Researcher: The target is a CBM6 domain-containing protein from Paludibaculum, possibly just one domain of it: MKLLVALFCLAASAGPSNEIVARAAACTFGPRAGVQARVEQHGKTTVIANWIQPLDVPYWTVDVPRIGRYAVELVYAAKPASAGVRFTVTLQGYSMGMTKGVVQATKDEKLETFRIGDMELEPGRHRLFVQPENKAGQPAMMLERVQLHWIGN

The starting design is this 63-residue minibinder: SEEEARLLLFLAGFMKSSPSLTNDERVEFVRRVVASGVPPRDVARTARAAGRLSDEEIEAAVS

Modelled complex:
């Protein structure tokens, strides 16, 4: 247990990184009472699914490696019923970055990559979370990951 | 616990960083954190420090 945790942490910290990745398989949902969103298999990958309550909020702890501007991308699949759902991606640490997006339906419920905007970030530990503005019962998306790519200072 | 501490840190960040939420939605989120088993006193302290809800709204949500 401790050795595997140490290897995971060392691997994450050792890689040169222009990239921040938050995958469905590693998320936490807050708060857990009454949460209906869950991690499940979608084809050969794992997504956040059954995301039909706007207060089911996935979050991650991530490390921002470099000061500067990051392109924000989501990888998700979405049914036509989710098209038009607004959402906010937030990274909160010493400072806060936010980018807003709108869900687009994907072809045949396949995962697609969407660039939703940019944000400015400072280095350090941040909480990353995604908050949709779907109506109760309306699915937000089937999210595989959020990823950020450093694009300059 | 570690889980409780993580949820309290998330609550603090969520309360401050979600400007599109109404106060009713913030209250409901606080209620869900209490229902998850985090001690009401700790939830109230965290929510109060975030400064988005009144003391009356917080006390109602954690009771």
């Amino acid at each position: 247990m401790k050795l595997l945790v140490a290897l995971f942490c060392l691997a994450a910290s050792a890689g040169p990184s222009n990239e921040i990745v938050a995958r469905a398989a590693a998320c936490t949902f807050g708060p857990r009472a009454g949460v209906q969103a869950r991690v499940e298999q979608h084809g050969k990958t794992t997504v956040i699914a059954n995301w039909i309550q706007p207060l089911d909020v996935p979050y991650w702890t991530v490390d921002v490696p470099r000061i500067g501007r990051y392109a924000v991308e989501l990888v998700y699949a979405a049914k036509p019923a989710s098209a038009g759902v607004r959402f906010t991606v937030t990274l909160q640490g010493y400072s806060m970055g936010m980018t807003k997006g709108v869900v687009q339906a994907t072809k045949d419920e396949k995962l697609e990559t969407f660039r939703i905007g940019d944000m400015e970030l400072e280095p350090g530990r941040h909480r990353l979370f995604v908050q949709p503005e779907n109506k109760a019962g309306q699915p937000a998306m089937m999210l595989e990951r959020v990823q950020l790519h450093w694009i300059g200072n | 616990s570690e889980e409780e501490a993580r949820l309290l840190l998330f609550l603090a960040g969520f309360m401050k960083s979600s400007p599109s939420l109404t106060n009713d939605e913030r209250v409901e989120f606080v209620r869900r954190v209490v229902a998850s088993g985090v001690p009401p006193r700790d939830v109230a302290r965290t929510a109060r420090a975030a400064g988005r809800l009144s003391d009356e709204e917080i006390e109602a949500a954690v009771s």

How does it sit?

Modeller: All structures and binding outcomes here are computed, not measured. On binder helix 1, F10 lies against target G30, V57, Y59 and F129, F14 against V57 and Q131, and S17 against M96. In the following loop, S20 hydrogen-bonds to target E133 and L21 rests on Q131. Helix 2 covers the target loops around P31 and L55, where binder R32 hydrogen-bonds to the backbone and forms a salt bridge with target D56.

Researcher: What does S18A+L21P do? Both residues are in the binder's loop, S18 grazing target Q131 and L21 resting on it.

Modeller: The pair is expected to reduce affinity. The variant has no reliable placement on the target. Proline may distort the loop while giving up leucine's contact, but its effect cannot be separated from that of S18A.

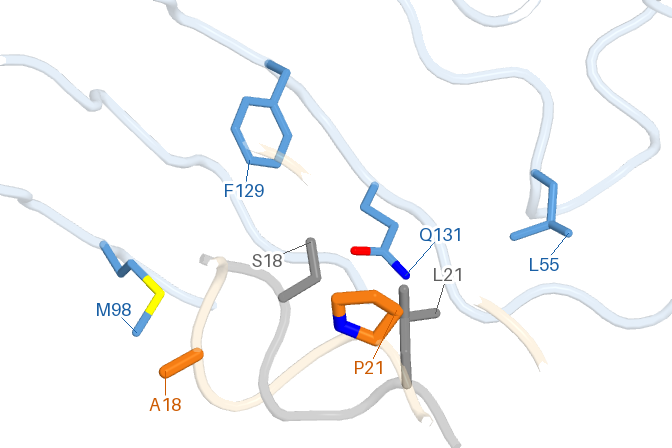
S18A+L21P laid onto the earlier pose near target L55, M98, F129 and Q131, with old side chains gray, new ones orange and target residues blue. The close-ups each come from a single predicted structure, whose polar contacts are dashed; a bond that most other predictions lack is treated as absent in the text.

Researcher: And F10R, in helix 1? The phenylalanine contacts target G30, V57, Y59 and F129.

Modeller: Predicted affinity falls, and no dependable binding mode emerges. A charged side chain is probably a poor substitute for a ring on this largely nonpolar patch.

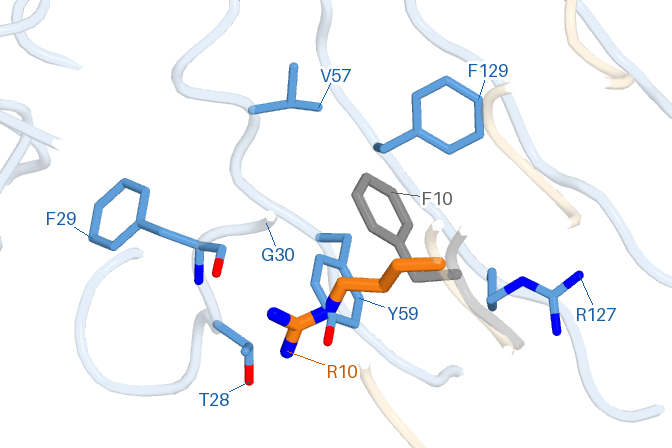
F10R laid onto the earlier pose, with target G30, V57, Y59 and F129.

Researcher: Its neighbour L9 only brushes target R127. What about L9N?

Modeller: Affinity is expected to stay about the same. Asparagine brushes R127 too, so the position seems peripheral, although binder R32 loses its hydrogen bond to the target P31 backbone. The starting design stays.

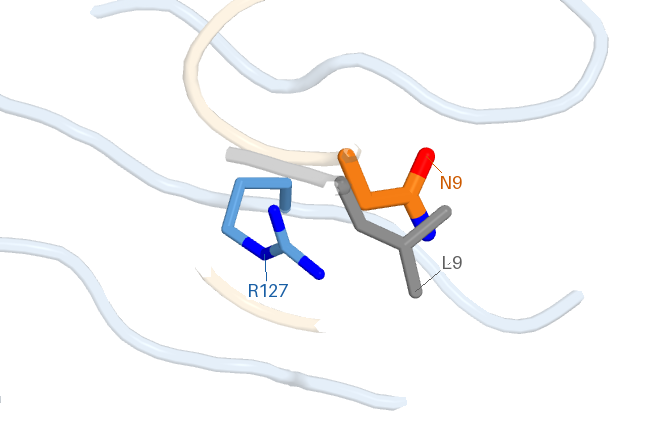
L9N beside target R127.

Researcher: Consider L21S+E25I+R32Y. Binder L21 rests on target Q131, and in helix 2, E25 grazes L55 while R32 bonds to D56 and the backbone of P31, A33 and L55.

Modeller: Together they are expected to reduce affinity, and the pose becomes uncertain. Tyrosine cannot reproduce arginine's salt bridge, which is a plausible cause, though the other edits may contribute.

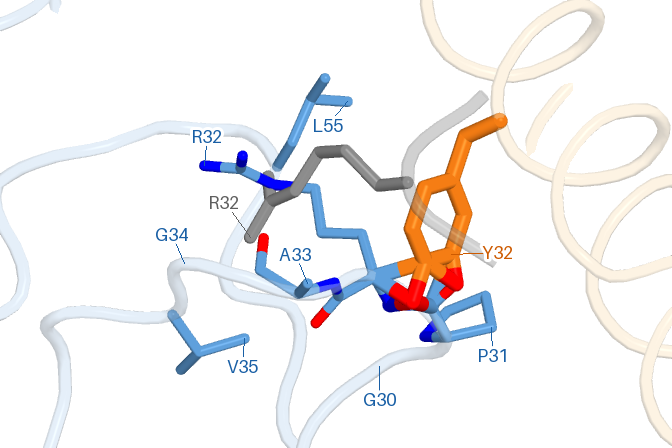
Binder R32Y near target P31, R32, A33 and L55.

Researcher: What happens with L7F? This helix 1 leucine makes only glancing contact with target G30 and Y59.

Modeller: It is expected to enhance affinity greatly, and becomes the best design so far. The ring settles against target Y59, R127 and F129, and the binder shifts. Binder E3 gains a salt bridge with target R125, E4 a hydrogen bond to Y59, and L8 contact with G30, while F10 leaves G30, V57 and Y59. A flat ring probably fits these aromatic and arginine side chains better than leucine does.

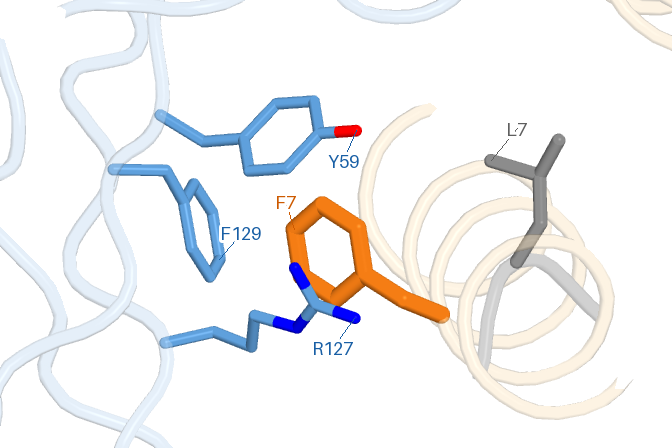
L7F with target Y59, R127 and F129, the old binder laid onto the new pose.

Researcher: With F7 in place, what about A12L, at a helix 1 position with no lasting target contact?

Modeller: The prediction is enhanced affinity, so L12 is carried forward. It makes no lasting contact either, leaving the gain unexplained by the interface. Better packing within the binder is one possibility.

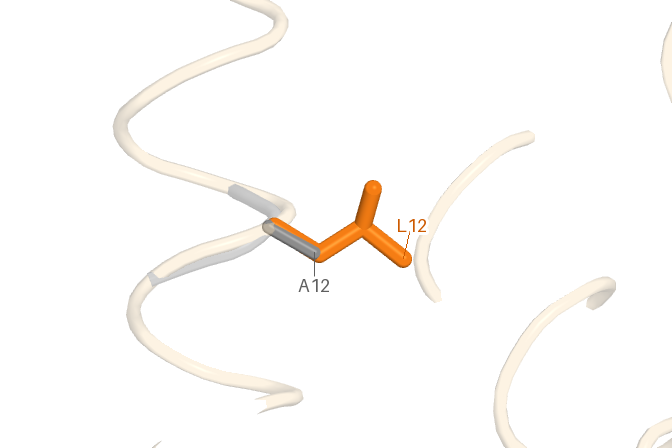
A12L, with no target residue close enough to draw.

Researcher: Binder F29, in helix 2, now lies on target P31 and L55. How does F29I fare?

Modeller: It is expected to reduce affinity sharply. Isoleucine keeps L55 but loses P31. Binder E3 loses its salt bridge, E25 leaves target L55, and binder R32 trades a backbone hydrogen bond at target G34 for one at P31. Branching close to the backbone may keep isoleucine from spanning the two loops.

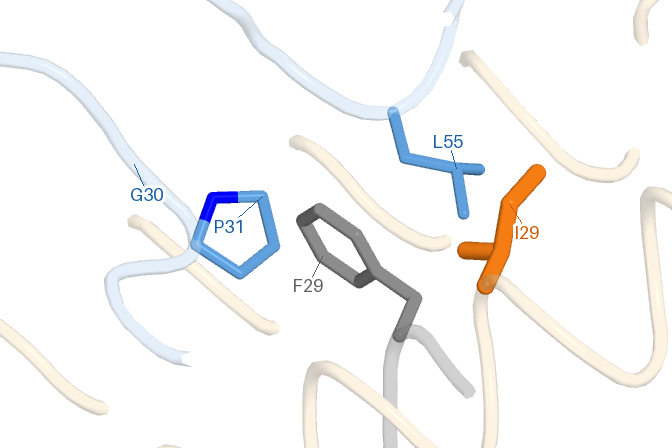
Binder F29I with target G30, P31 and L55.

Researcher: And F29L, replacing that same ring between target P31 and L55?

Modeller: Expected affinity is essentially unchanged. Leucine reaches both, although binder F14 loses target Q131 and E25 loses L55. That suggests shape and reach matter more here than aromaticity. The best design so far keeps F29.

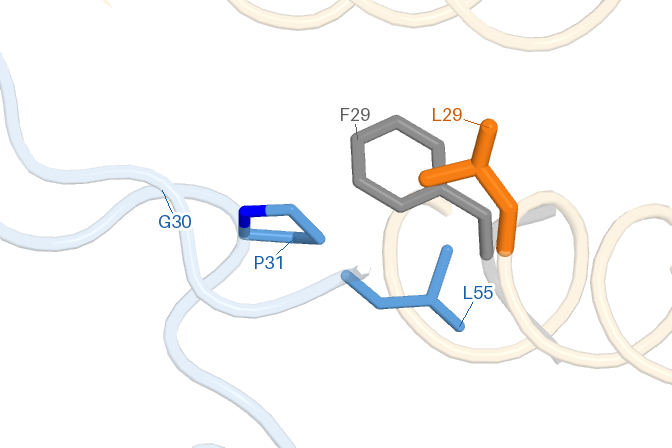
Binder F29L with target G30, P31 and L55.

Researcher: In this pose, the binder's loop residue L21 sits on target P54 and L55. What does L21I do?

Modeller: That edit is expected to reduce affinity. Isoleucine holds only P54, while binder F14 loses target Q131 and M15 loses V57. New hydrogen bonds from binder S36 to the backbone of target R32 and A33 apparently do not compensate. Leucine's shape seems to fit better.

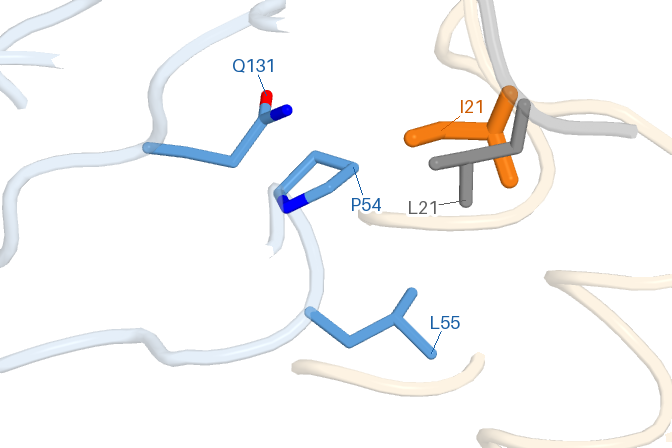
L21I with target P54, L55 and Q131.

Researcher: What about S18T in the same loop, where serine just grazes target Q131?

Modeller: No real change in affinity is predicted, and the edit is not kept. Threonine hydrogen-bonds to Q131 and touches E133, while binder S20 bonds to E133 and S36 to the target R32 backbone. Such polar contacts may gain little over contacts with water.

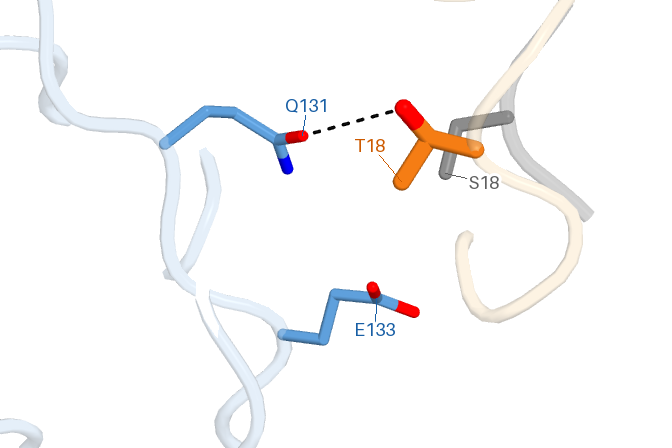
S18T with target Q131 and E133.

Researcher: Take F7E+E25T. Binder F7 lies against target Y59, R127 and F129, and E25 against L55.

Modeller: This variant is expected to reduce affinity substantially. T25 still touches L55, but E7 only skims target Y59 and the stretch from F29 to R32. The binder shifts, F10 returns to target G30 and V57, and the contacts that E3, E4 and L8 gained with F7 disappear. Losing the ring is the likely cause, though E25T is not tested alone.

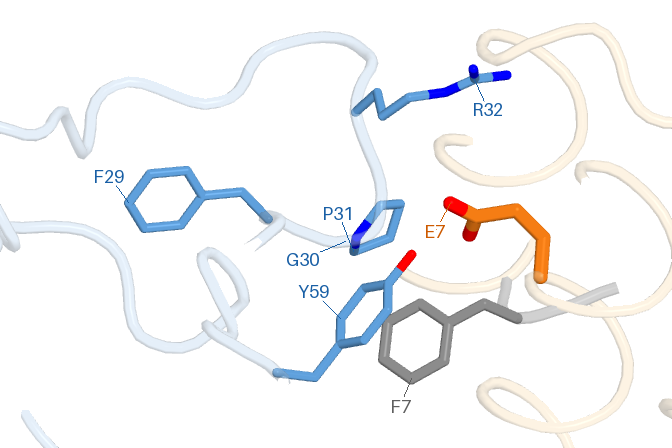
F7E with target F29, G30, P31, R32 and Y59, the old binder laid onto the new pose.

Researcher: How about L11F+S36T? L11 in helix 1 contacts target V57 and F129, and S36 in helix 2 lightly touches target P31, R32 and A33.

Modeller: Predicted affinity drops steeply, with no trustworthy pose. A ring may be too bulky at position 11, or threonine may sit badly against the target loop. This variant cannot distinguish the two.

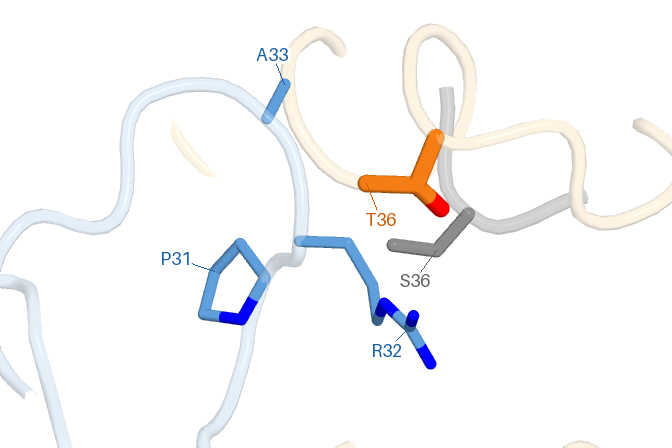
S36T near target P31, R32 and A33.

Researcher: What of E3M+L21F+F29L? Binder E3 pairs with target R125, L21 sits on P54 and L55, and F29 on P31 and L55.

Modeller: The combination is expected to reduce affinity greatly, and the model cannot place it with confidence. F29L alone is tolerated, so suspicion falls on the lost charge at position 3, the added bulk at 21, or the edits acting together.

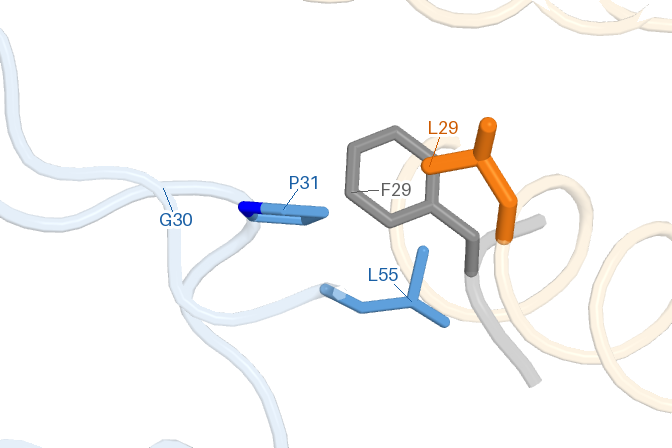
Binder F29L near target G30, P31 and L55.

Researcher: And F14R+M15R, in helix 1? F14 contacts target M98, F129 and Q131, and M15 contacts L55, V57 and Q131.

Modeller: Affinity is expected to hold roughly steady. R14 hydrogen-bonds to Q131, while R15 has no persistent contact. Elsewhere, binder E4 moves from target Y59 to R32, P19 replaces S20 against E133, and E25 leaves L55. New contacts may offset the lost packing, but the best design so far retains F14 and M15.

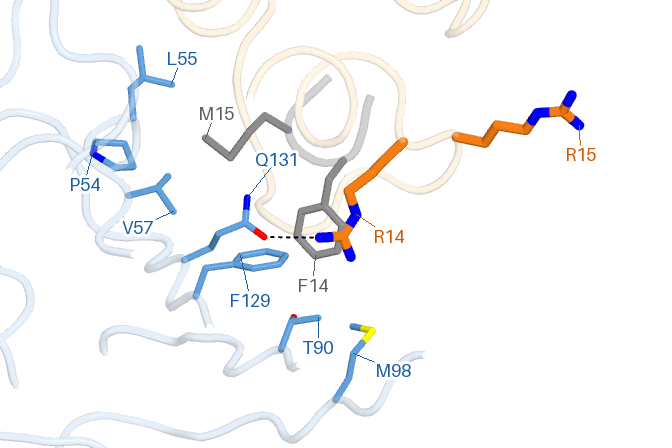
F14R+M15R with target L55, V57, M98, F129 and Q131.

Researcher: What does F7R do, replacing the ring that meets target Y59, R127 and F129?

Modeller: A large reduction in affinity is expected, and no convincing pose remains. Arginine would bring positive charge next to target R127. Since leucine and the glutamate variant also fare worse than phenylalanine, the ring itself probably matters.

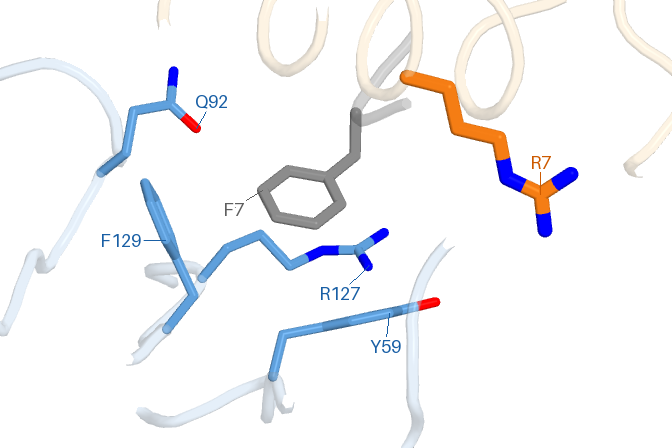
F7R laid onto the earlier pose, with target Y59, Q92, R127 and F129.

Researcher: Consider E3D+A5D+S36D. Binder E3 pairs with target R125, A5 has no stable contact, and S36 lightly touches target P31, R32 and A33.

Modeller: These edits are expected to enhance affinity, giving a new best design so far. D3 forms salt bridges with both R125 and R127. D36 presses against target P31 and R32 and hydrogen-bonds to the backbone of R32 and A33, while D5 stays out of contact. Acidic groups plausibly suit these arginine-bearing edges, but no single edit can take the credit.

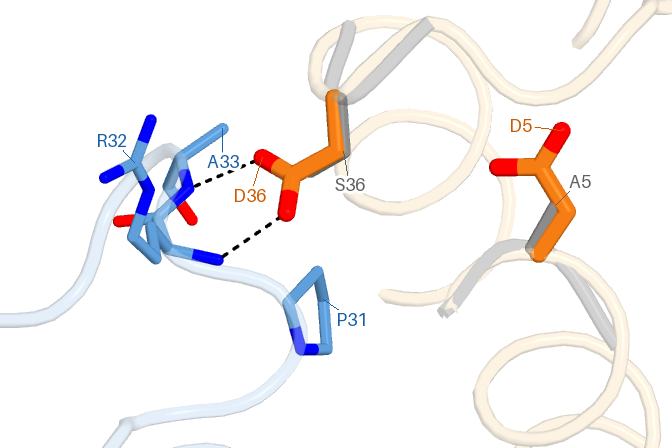
S36D and A5D, with target P31, R32 and A33.

Researcher: On that background, what about N23Q? This helix 2 residue has no regular contact with the target.

Modeller: It is expected to leave affinity about where it is. Glutamine also stays off the target, as might be anticipated for a conservative swap outside the interface. N23 remains.

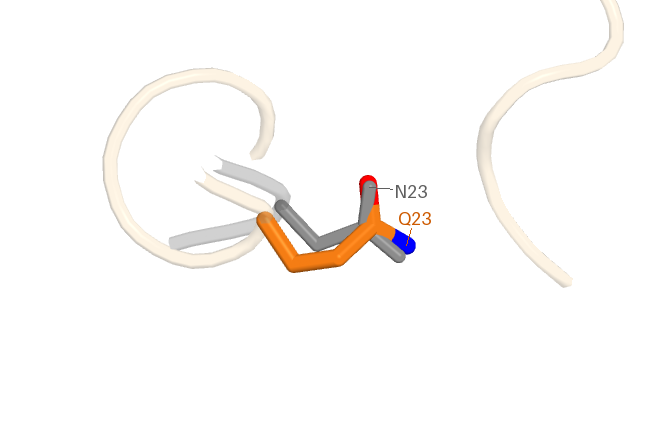
N23Q, with no target residue near enough to show.

Researcher: And T46V, in helix 3, where threonine likewise has no lasting target contact?

Modeller: Predicted affinity is again little changed, so it is not adopted. Valine is similar in shape and makes no steady contact either.

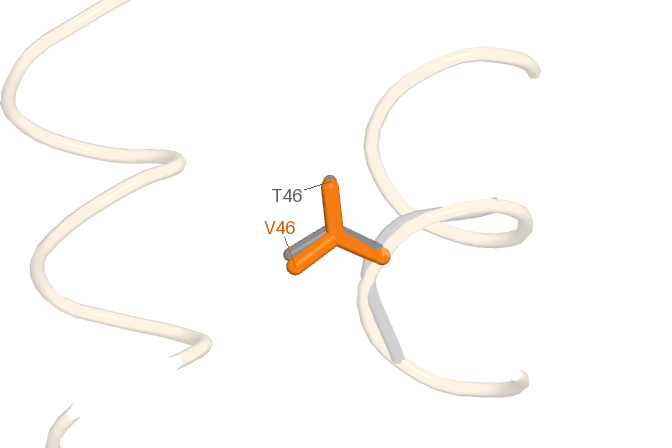
T46V, with no target residue within drawing range.

Researcher: What happens with K16A+T46V? Neither K16 in helix 1 nor T46 stays in touch with the target.

Modeller: The pair is expected to enhance affinity, and both edits are kept. Neither new residue gains a steady contact. Because T46V alone is neutral, K16A seems responsible, by itself or together with valine. Alanine might stabilize the helix, but the contacts offer no explanation.

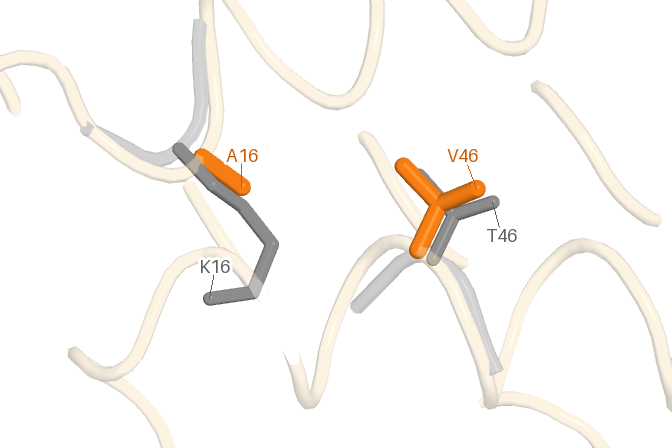
K16A+T46V, with no target residue close enough to draw.

Researcher: Which design is best overall?

Modeller: That last variant, which carries E3D+A5D+L7F+A12L+K16A+S36D+T46V. Its interface is confidently modelled, and it is expected to enhance affinity greatly over the start. Its sequence is: SEDEDRFLLFLLGFMASSPSLTNDERVEFVRRVVADGVPPRDVARVARAAGRLSDEEIEAAVS

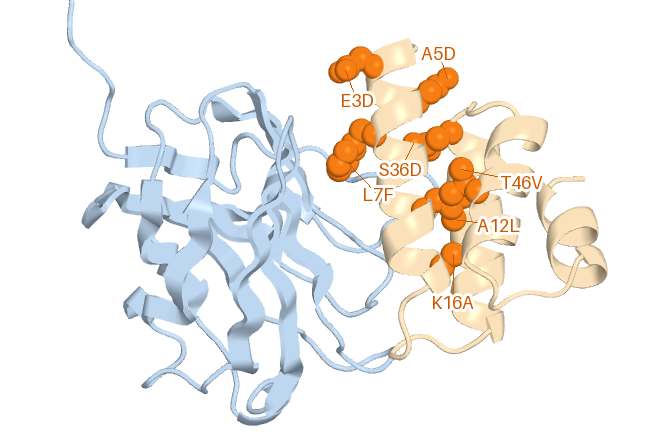
The final complex, with the target pale blue, the binder pale orange and side chains that differ from the start as orange spheres.

Researcher: So what does this target want from a binder?

Modeller: The predictions favor nonpolar packing flanked by acidic residues. On the target's strands, the clearest preference is for phenylalanine at binder position 7, against Y59, R127 and F129. Binder F10 and L11 also meet F129, with L11 reaching V57. F14 and M15 extend this surface to target Q131, though they tolerate a joint change to arginine.

On the target's loops, the predictions favor leucine at binder position 21, over P54 and L55, and phenylalanine or leucine at 29, spanning P31 and L55. Binder R32 keeps its salt bridge to target D56. At the edges, aspartates at 3 and 36, favored as part of a group, engage target R125 and R127 and the backbone of target R32 and A33, respectively. Away from the interface, L12 and the A16 and V46 pair are also favored.

The predictions argue against charge at binder position 7, arginine at 10 (tried only in the starting pose), and isoleucine at 21 or 29. Proline, serine or phenylalanine at 21, phenylalanine at 11 and tyrosine at 32 also call for caution, although each fares poorly only in tests that include other edits.